Substitutions in a minibinder for a Streptomyces phosphopantetheine-binding protein

The starting design is a 65-residue minibinder that sets three helices and a loop against its target, a phosphopantetheine-binding protein from Streptomyces. All structures and changes in binding described here are computed from modelled interfaces, not measured.

Target sequence: MPVDGTTAAEAVLAAFKDVTGDTAPRGLDTLPQDVGEWTSLAHVRLVHAIEQQLGCELPERFLAVGPSLGELAAAAGTGGGTA

Starting design: MSKPDAEAMERLLRKMGLSPESIESKEEAVKRFRKFIKKYAGSEKDLDEMVEVFDEFIELLLENQ

Folding the sequences together gives this model.
């Protein structure tokens, strides 16, 4: 697979579409309150999908619904976890 | 239960420090899941929904062994 450089942002946006069935309405700025389908269950599915696509493990605090897609991408792309 | 849900629930099981092979009691696993996920659920409704999905996952897991 030639795609070493798949960005965390691309993975997060793709995972969001897979999980919710819709394209993120505000891209990386999309927040849980922007999408009725972004429930706590959907969020767990989203975190799992991100972790699988990027081969990473997000810090456990990201299981809580709240971060934007961009915040999730930043956590996945930087080795995550910094407060 | 959908495959994405099953995969997500298995991931959570492992984050709890459990594995599919180590489940001896559905009731104990569900109780531990509720305790684990409670701090991440945004509402009691969401918590109940997640627990229901996890319950179904464990039931199917045990039926297939």
């Amino acid at each position: 697979m030639p795609v070493d450089g798949t960005t965390a942002a691309e993975a997060v946006l793709a995972a969001f579409k897979d999980v919710t069935g819709d394209t993120a309405p505000r891209g990386l700025d999309t927040l849980p309150q922007d999408v009725g389908e972004w429930t706590s269950l959907a969020h767990v599915r989203l975190v799992h999908a991100i972790e699988q696509q990027l081969g990473c493990e997000l810090p456990e605090r990201f299981l809580a619904v709240g971060p934007s897609l961009g915040e999730l991408a930043a956590a996945a792309g930087t080795g995550g976890g910094t407060a | 239960m959908s495959k994405p849900d099953a995969e997500a629930m298995e991931r959570l099981l492992r984050k709890m420090g459990l594995s599919p092979e180590s489940i001896e009691s559905k009731e104990e696993a569900v109780k531990r899941f509720r305790k684990f996920i409670k701090k991440y659920a945004g509402s009691e409704k969401d918590l109940d929904e997640m627990v229901e999905v996890f319950d179904e996952f464990i039931e199917l897991l045990l039926e297939n062994q």

The binder's first helix lies along target Val44, Arg45, His48 and Glu51, and its second covers target Glu60, Leu63 and Ala64. The following loop and the third helix both hydrogen-bond to target Ser40, and that helix also rests on target Leu41. Below, residues belong to the binder unless marked as the target's. Each design is built on the current lead, initially the starting design, and compared with it.

1. What follows from glutamate in place of both Pro4 and Asp5, valine in place of Ala8 and phenylalanine in place of Tyr40? Pro4 has no stable partner, Asp5 pairs with target Arg45, and Ala8 touches target His48. Tyr40 lies against target Glu60, Leu63 and Ala64 and hydrogen-bonds to that glutamate. Prediction: The score is essentially unchanged, and the starting design stays. Glu4 takes over the salt bridge from position 5, and Val8 touches target Arg45 and His48. Phe40 keeps the ring's packing without the hydrogen bond, so the hydroxyl may be dispensable, although the other substitutions could mask a cost.

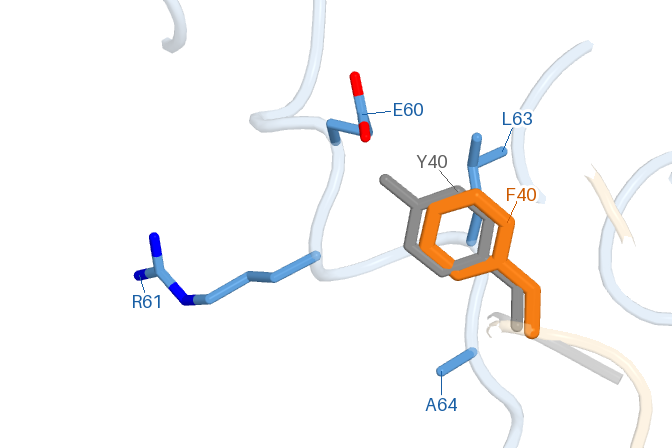
Phenylalanine in place of Tyr40 beside target Glu60, Leu63 and Ala64, with the old side chain gray, the new one orange and target residues blue. Dashes in these pictures mark polar contacts in a single prediction; some don't hold up in repeat predictions, and the text doesn't count them.

2. How does a design fare with serine in place of Asp5, leucine in place of Glu7, glutamine in place of Lys39 and isoleucine in place of Tyr40? Asp5 pairs with target Arg45, Glu7 rests on target His48, and Lys39 and Tyr40 both engage target Glu60. Prediction: The calculation strongly disfavors it. Leu7 still meets target His48, but the salt bridges from positions 5 and 39 disappear, and Ile40 reaches only target Leu63 and Ala64. Releasing target Glu60 from two partners plausibly contributes.

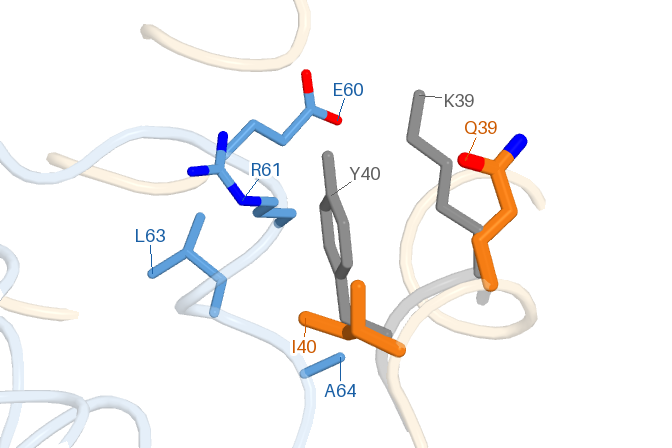
Isoleucine in place of Tyr40 and glutamine in place of Lys39, near target Glu60, Leu63 and Ala64.

3. What about isoleucine alone in place of Tyr40, whose ring spans target Glu60, Leu63 and Ala64? Prediction: Predicted affinity decreases. Ile40 keeps the latter two contacts but neither packs against nor hydrogen-bonds to target Glu60, suggesting that a short, branched chain cannot cover what the ring does. The loss is smaller than in design 2, so the other three substitutions there appear collectively harmful.

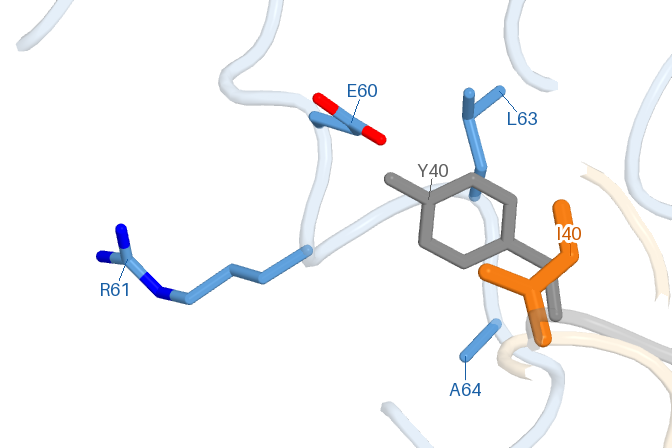
Isoleucine in place of Tyr40, with target Glu60, Leu63 and Ala64.

4. What happens with lysine in place of Asp5, alanine in place of Arg11, histidine in place of Lys15 and aspartate in place of Tyr40? Asp5 pairs with target Arg45, Arg11 with target Glu51, and Lys15 with target Glu51 and Glu57, while Tyr40 hydrogen-bonds to target Glu60. Prediction: The design is far inferior by the score. The model cannot place it reliably, so its contacts are unknown. Lost salt bridges and like charges facing target Arg45 and Glu60 are possible causes.

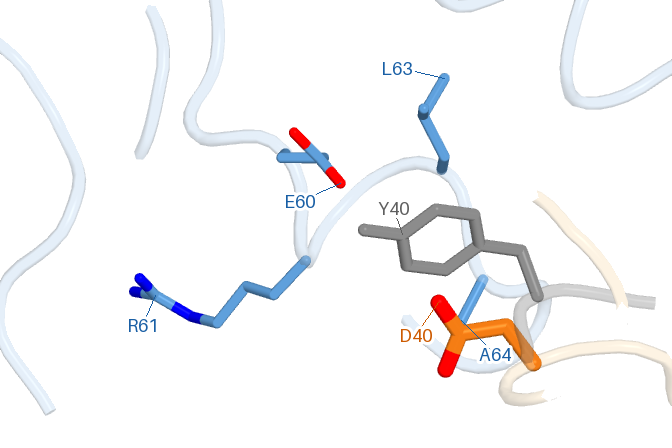
Aspartate in place of Tyr40, overlaid on the earlier design's pose near target Glu60, Leu63 and Ala64.

5. What is the effect of glutamate alone in place of Pro4, which makes no lasting target contact? Prediction: The substitution is predicted to be tolerated, with no clear gain, and is not kept. Glu4 only grazes target His48. Its salt bridge from design 1 does not recur and may have depended on the accompanying substitutions.

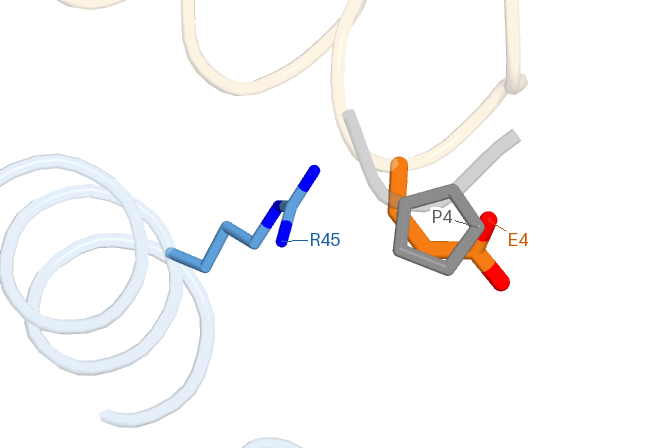
Glutamate in place of Pro4, with target Arg45.

6. In the loop, Gly42 hydrogen-bonds through its backbone to target Ser40. What does alanine in its place do? Prediction: Predicted affinity increases, and this design becomes the current lead. Ala42 makes the same hydrogen bond, so the contacts do not explain the gain. Alanine is less flexible than glycine and may steady the loop.

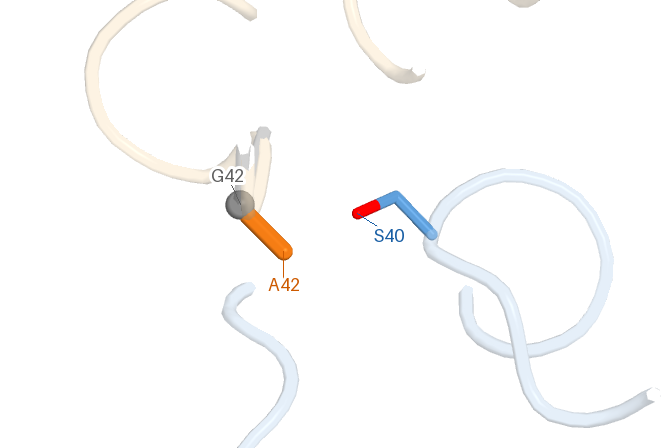
Alanine in place of Gly42, with target Ser40.

7. With Ala42 carried forward, what comes of glycine in place of Ala41, which only brushes target Ser40? Prediction: Predicted affinity decreases sharply. Gly41 has no lasting contact, the backbone bond from Ala42 to target Ser40 is lost, and the first helix gives up some packing, although Lys39 gains a salt bridge to target Glu60. Ala41 probably matters by shaping the loop.

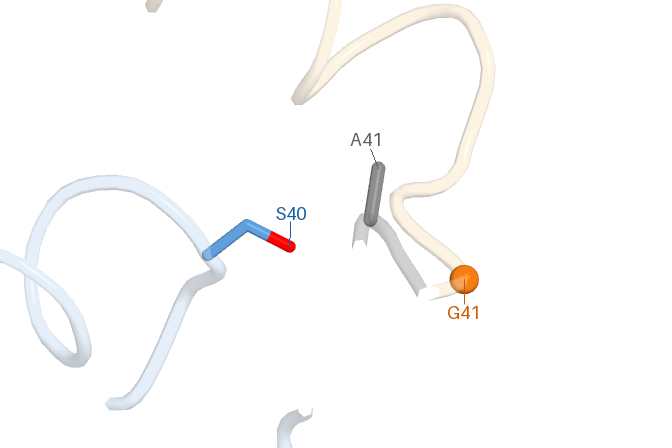
Glycine in place of Ala41, with target Ser40.

8. Arg11 now lies against target His48 and Glu51, forming a salt bridge with the latter. How does leucine in its place fare? Prediction: The calculation favors it, and Leu11 joins Ala42 in the current lead. Leu11 packs against target Val47 and His48. Among nearby shifts, Ala8 moves onto target Val44, and Lys15 trades its salt bridge to target Glu57 for a hydrogen bond to the backbone of target Leu58. Covering nonpolar surface may be worth more here than an exposed charge pair.

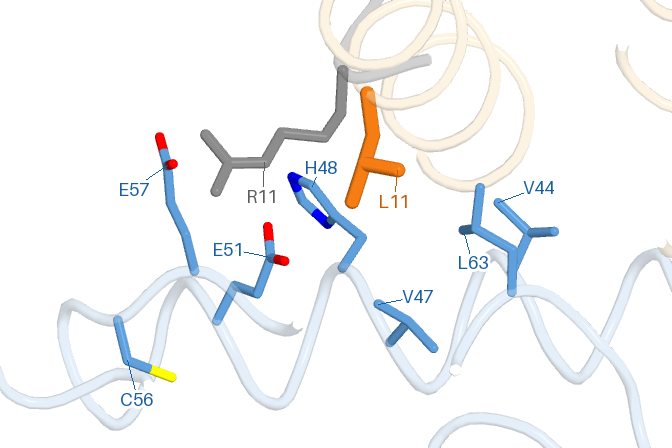
Leucine in place of Arg11, among target Val44, Val47, His48 and Glu51.

9. What results from glycine in place of Ala8, phenylalanine in place of Lys15, glutamate in place of Tyr40 and valine in place of Asp46? Ala8 touches target Val44 and Arg45, Lys15 pairs with target Glu51, and Tyr40 and Asp46 hydrogen-bond to target Glu60 and Ser40, respectively. Prediction: The combination is predicted to be severely damaging. No dependable bound arrangement emerges. Polar links are removed from all three helices, which may be the cause, but no single substitution can be blamed.

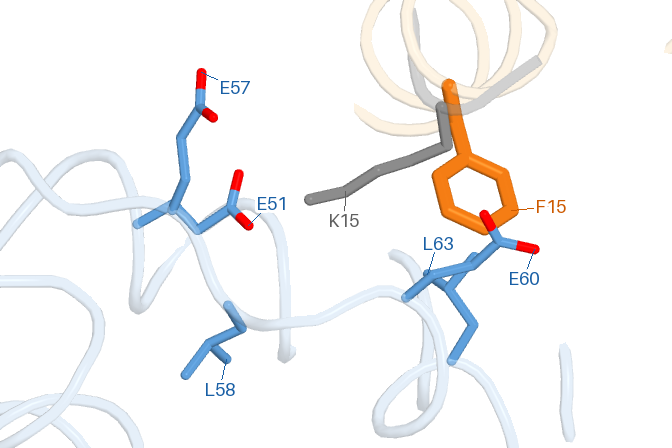
Phenylalanine in place of Lys15, overlaid on the earlier design's pose near target Glu51, Glu57, Leu58 and Leu63.

10. What does glutamate alone do in place of Tyr40, which covers target Glu60, Leu63 and Ala64? Prediction: This design is far inferior to the current lead by the score. Glu40 touches target Ala64 and hydrogen-bonds to its backbone, but leaves target Leu63 and brings negative charge close to target Glu60, which loses its salt bridge with Lys39. Repulsion and lost ring packing probably both contribute.

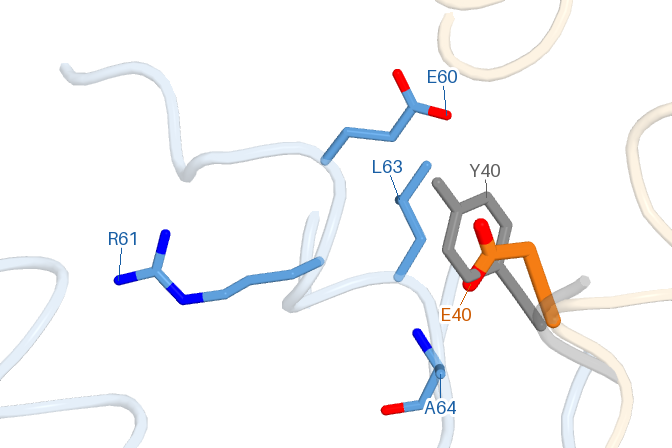
Glutamate in place of Tyr40, with target Glu60, Leu63 and Ala64.

11. Glu49 lightly touches target Thr39 and Leu41. What changes with isoleucine in its place? Prediction: Predicted affinity holds about level, and the current lead stays. Ile49 finds no consistent partner, so this position seems too peripheral for a nonpolar side chain to help.

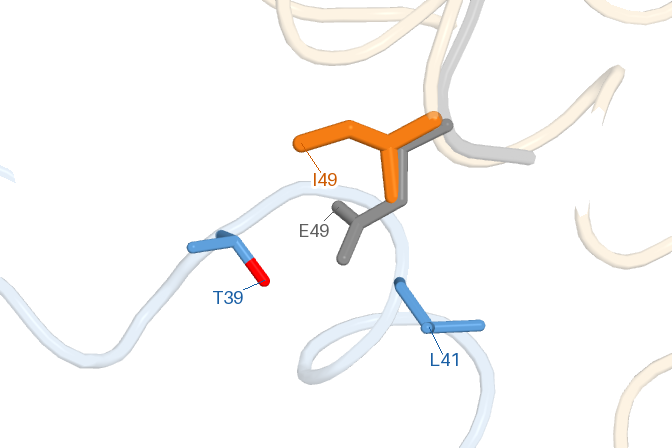
Isoleucine in place of Glu49, with target Thr39 and Leu41.

12. What is expected of leucine in place of Phe36, histidine in place of Tyr40, methionine in place of Ala41 and alanine in place of Asp46? Both original rings rest on target Glu60 and Leu63, while Ala41 grazes target Ser40 and Asp46 hydrogen-bonds to it. Prediction: The calculation disfavors the design. His40 preserves the tyrosine's contacts and Met41 packs against target Ser40, but Leu36 falls out of contact, and positions 42 and 46 lose their hydrogen bonds to that serine. Any of these losses could contribute.

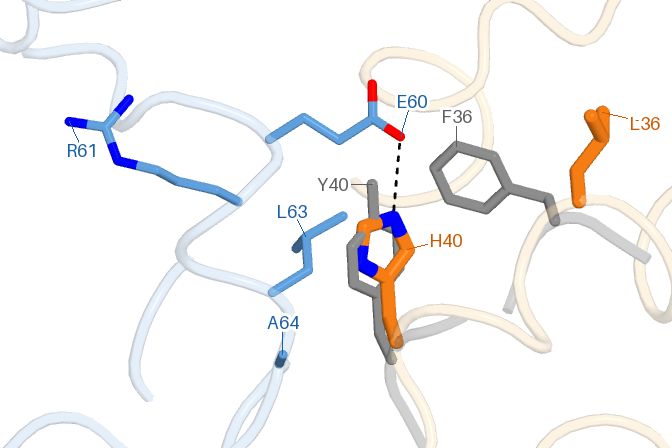
Histidine in place of Tyr40 and leucine in place of Phe36, near target Glu60, Leu63 and Ala64.

13. How does asparagine do in place of Ala41, which sits at the edge of contact with target Ser40? Prediction: Predicted affinity decreases. Asn41 gains a hydrogen bond to that serine, but Ala42 loses its own. The same backbone bond is missing in the designs with glycine or methionine here, suggesting that alanine best supports the loop's shape.

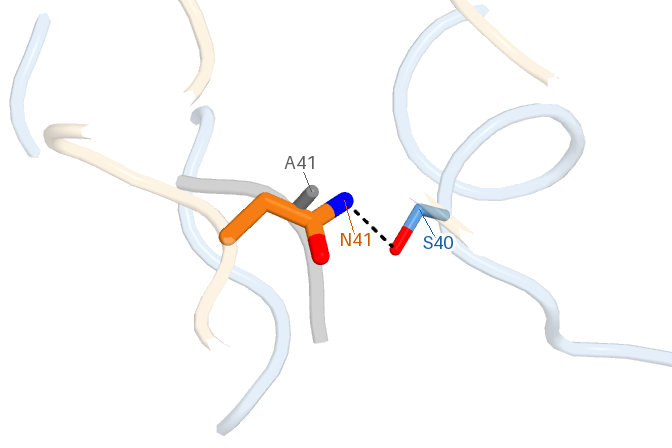
Asparagine in place of Ala41, with target Ser40.

14. Tyr40 hydrogen-bonds to target Glu60 while covering target Leu63 and Ala64. What happens with arginine in its place? Prediction: The substitution is predicted to be highly damaging. Arg40 forms a salt bridge with target Glu60 and touches target Ala64, but Lys39 loses its bridge, and the ring's packing against target Glu60 and Leu63 is gone. The new charge pair apparently just replaces an existing one, at the price of the ring.

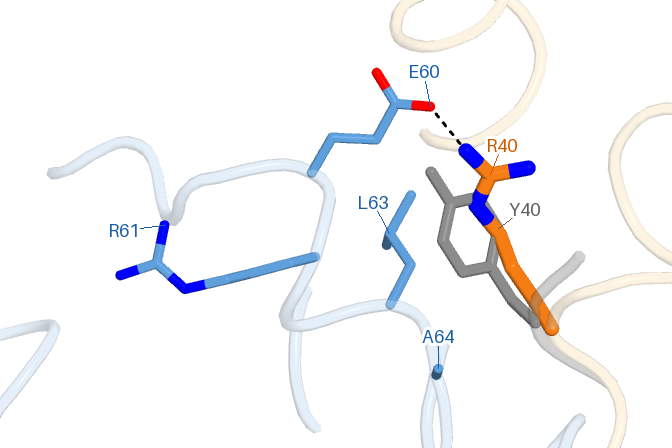
Arginine in place of Tyr40, with target Glu60, Leu63 and Ala64.

15. What about glutamate in place of Asp5, which in the current lead only skims target Leu41 and Arg45? Prediction: The two designs are comparable by the score, and the substitution is not kept. Glu5 merely brushes target Leu41, so a longer acidic chain seems to add nothing.

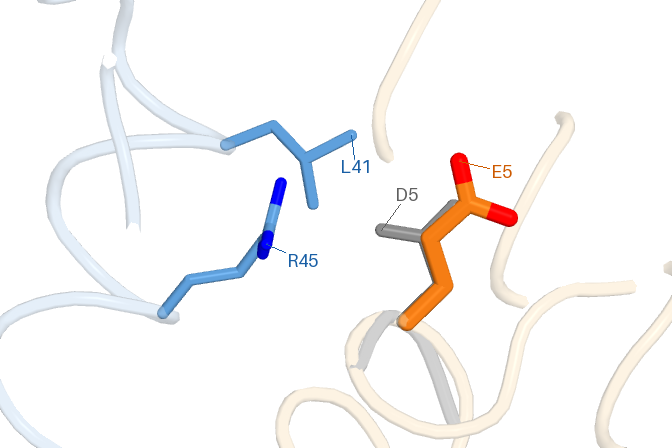
Glutamate in place of Asp5, with target Leu41 and Arg45.

16. What follows from asparagine in place of Asp5, glutamate in place of Asp48 and leucine in place of both Met50 and Val53? Asp5 and Val53 graze target Leu41, Met50 rests on target Ser40 and Leu41, and Asp48 has no stable partner. Prediction: The design is superior by the score and becomes the current lead. Asn5, Leu50 and Leu53 all pack against target Leu41, while Glu48 stays out of contact. Closer enclosure of that leucine is a likely reason, though no substitution can be credited individually.

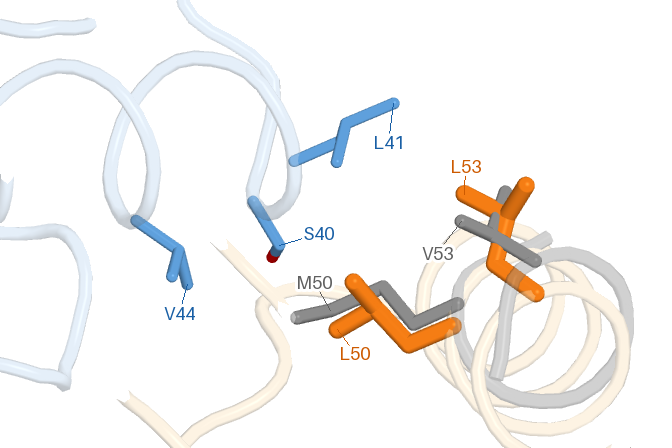
Leucine in place of both Met50 and Val53, near target Ser40, Leu41 and Val44.

Design 16 is the best overall, far superior to the starting design by the score, and its interface is predicted with confidence. It carries Asn5, Leu11, Ala42, Glu48, Leu50 and Leu53.

Final design: MSKPNAEAMELLLRKMGLSPESIESKEEAVKRFRKFIKKYAASEKDLEELVELFDEFIELLLENQ

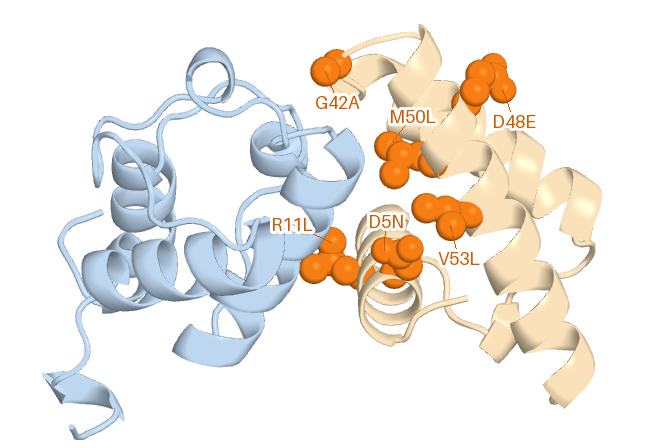
The whole final complex, with the target pale blue, the binder pale orange and side chains that differ from the start as orange spheres.

The predictions favor a binder that covers this target's nonpolar side chains. Leucine suits position 11, against target Val47 and His48, better than arginine does. In the best design, Ala8 and Leu12 cover target Val44, Phe36 meets target Leu63, and Asn5, Leu50 and Leu53 surround target Leu41, though none of these residues is tested alone. Position 40 appears to need an aromatic ring across target Glu60, Leu63 and Ala64, with tyrosine retained and phenylalanine tolerated in one combination.

The favored design also keeps polar links around that packing: Lys15 to target Glu51, Lys39 to target Glu60, and both Asp46 and the Ala42 backbone to target Ser40. Of the residues tried, alanine is preferred at loop positions 41 and 42. The calculations argue against isoleucine or a charged side chain at position 40, against glycine or asparagine at position 41, and against stripping several polar links at once.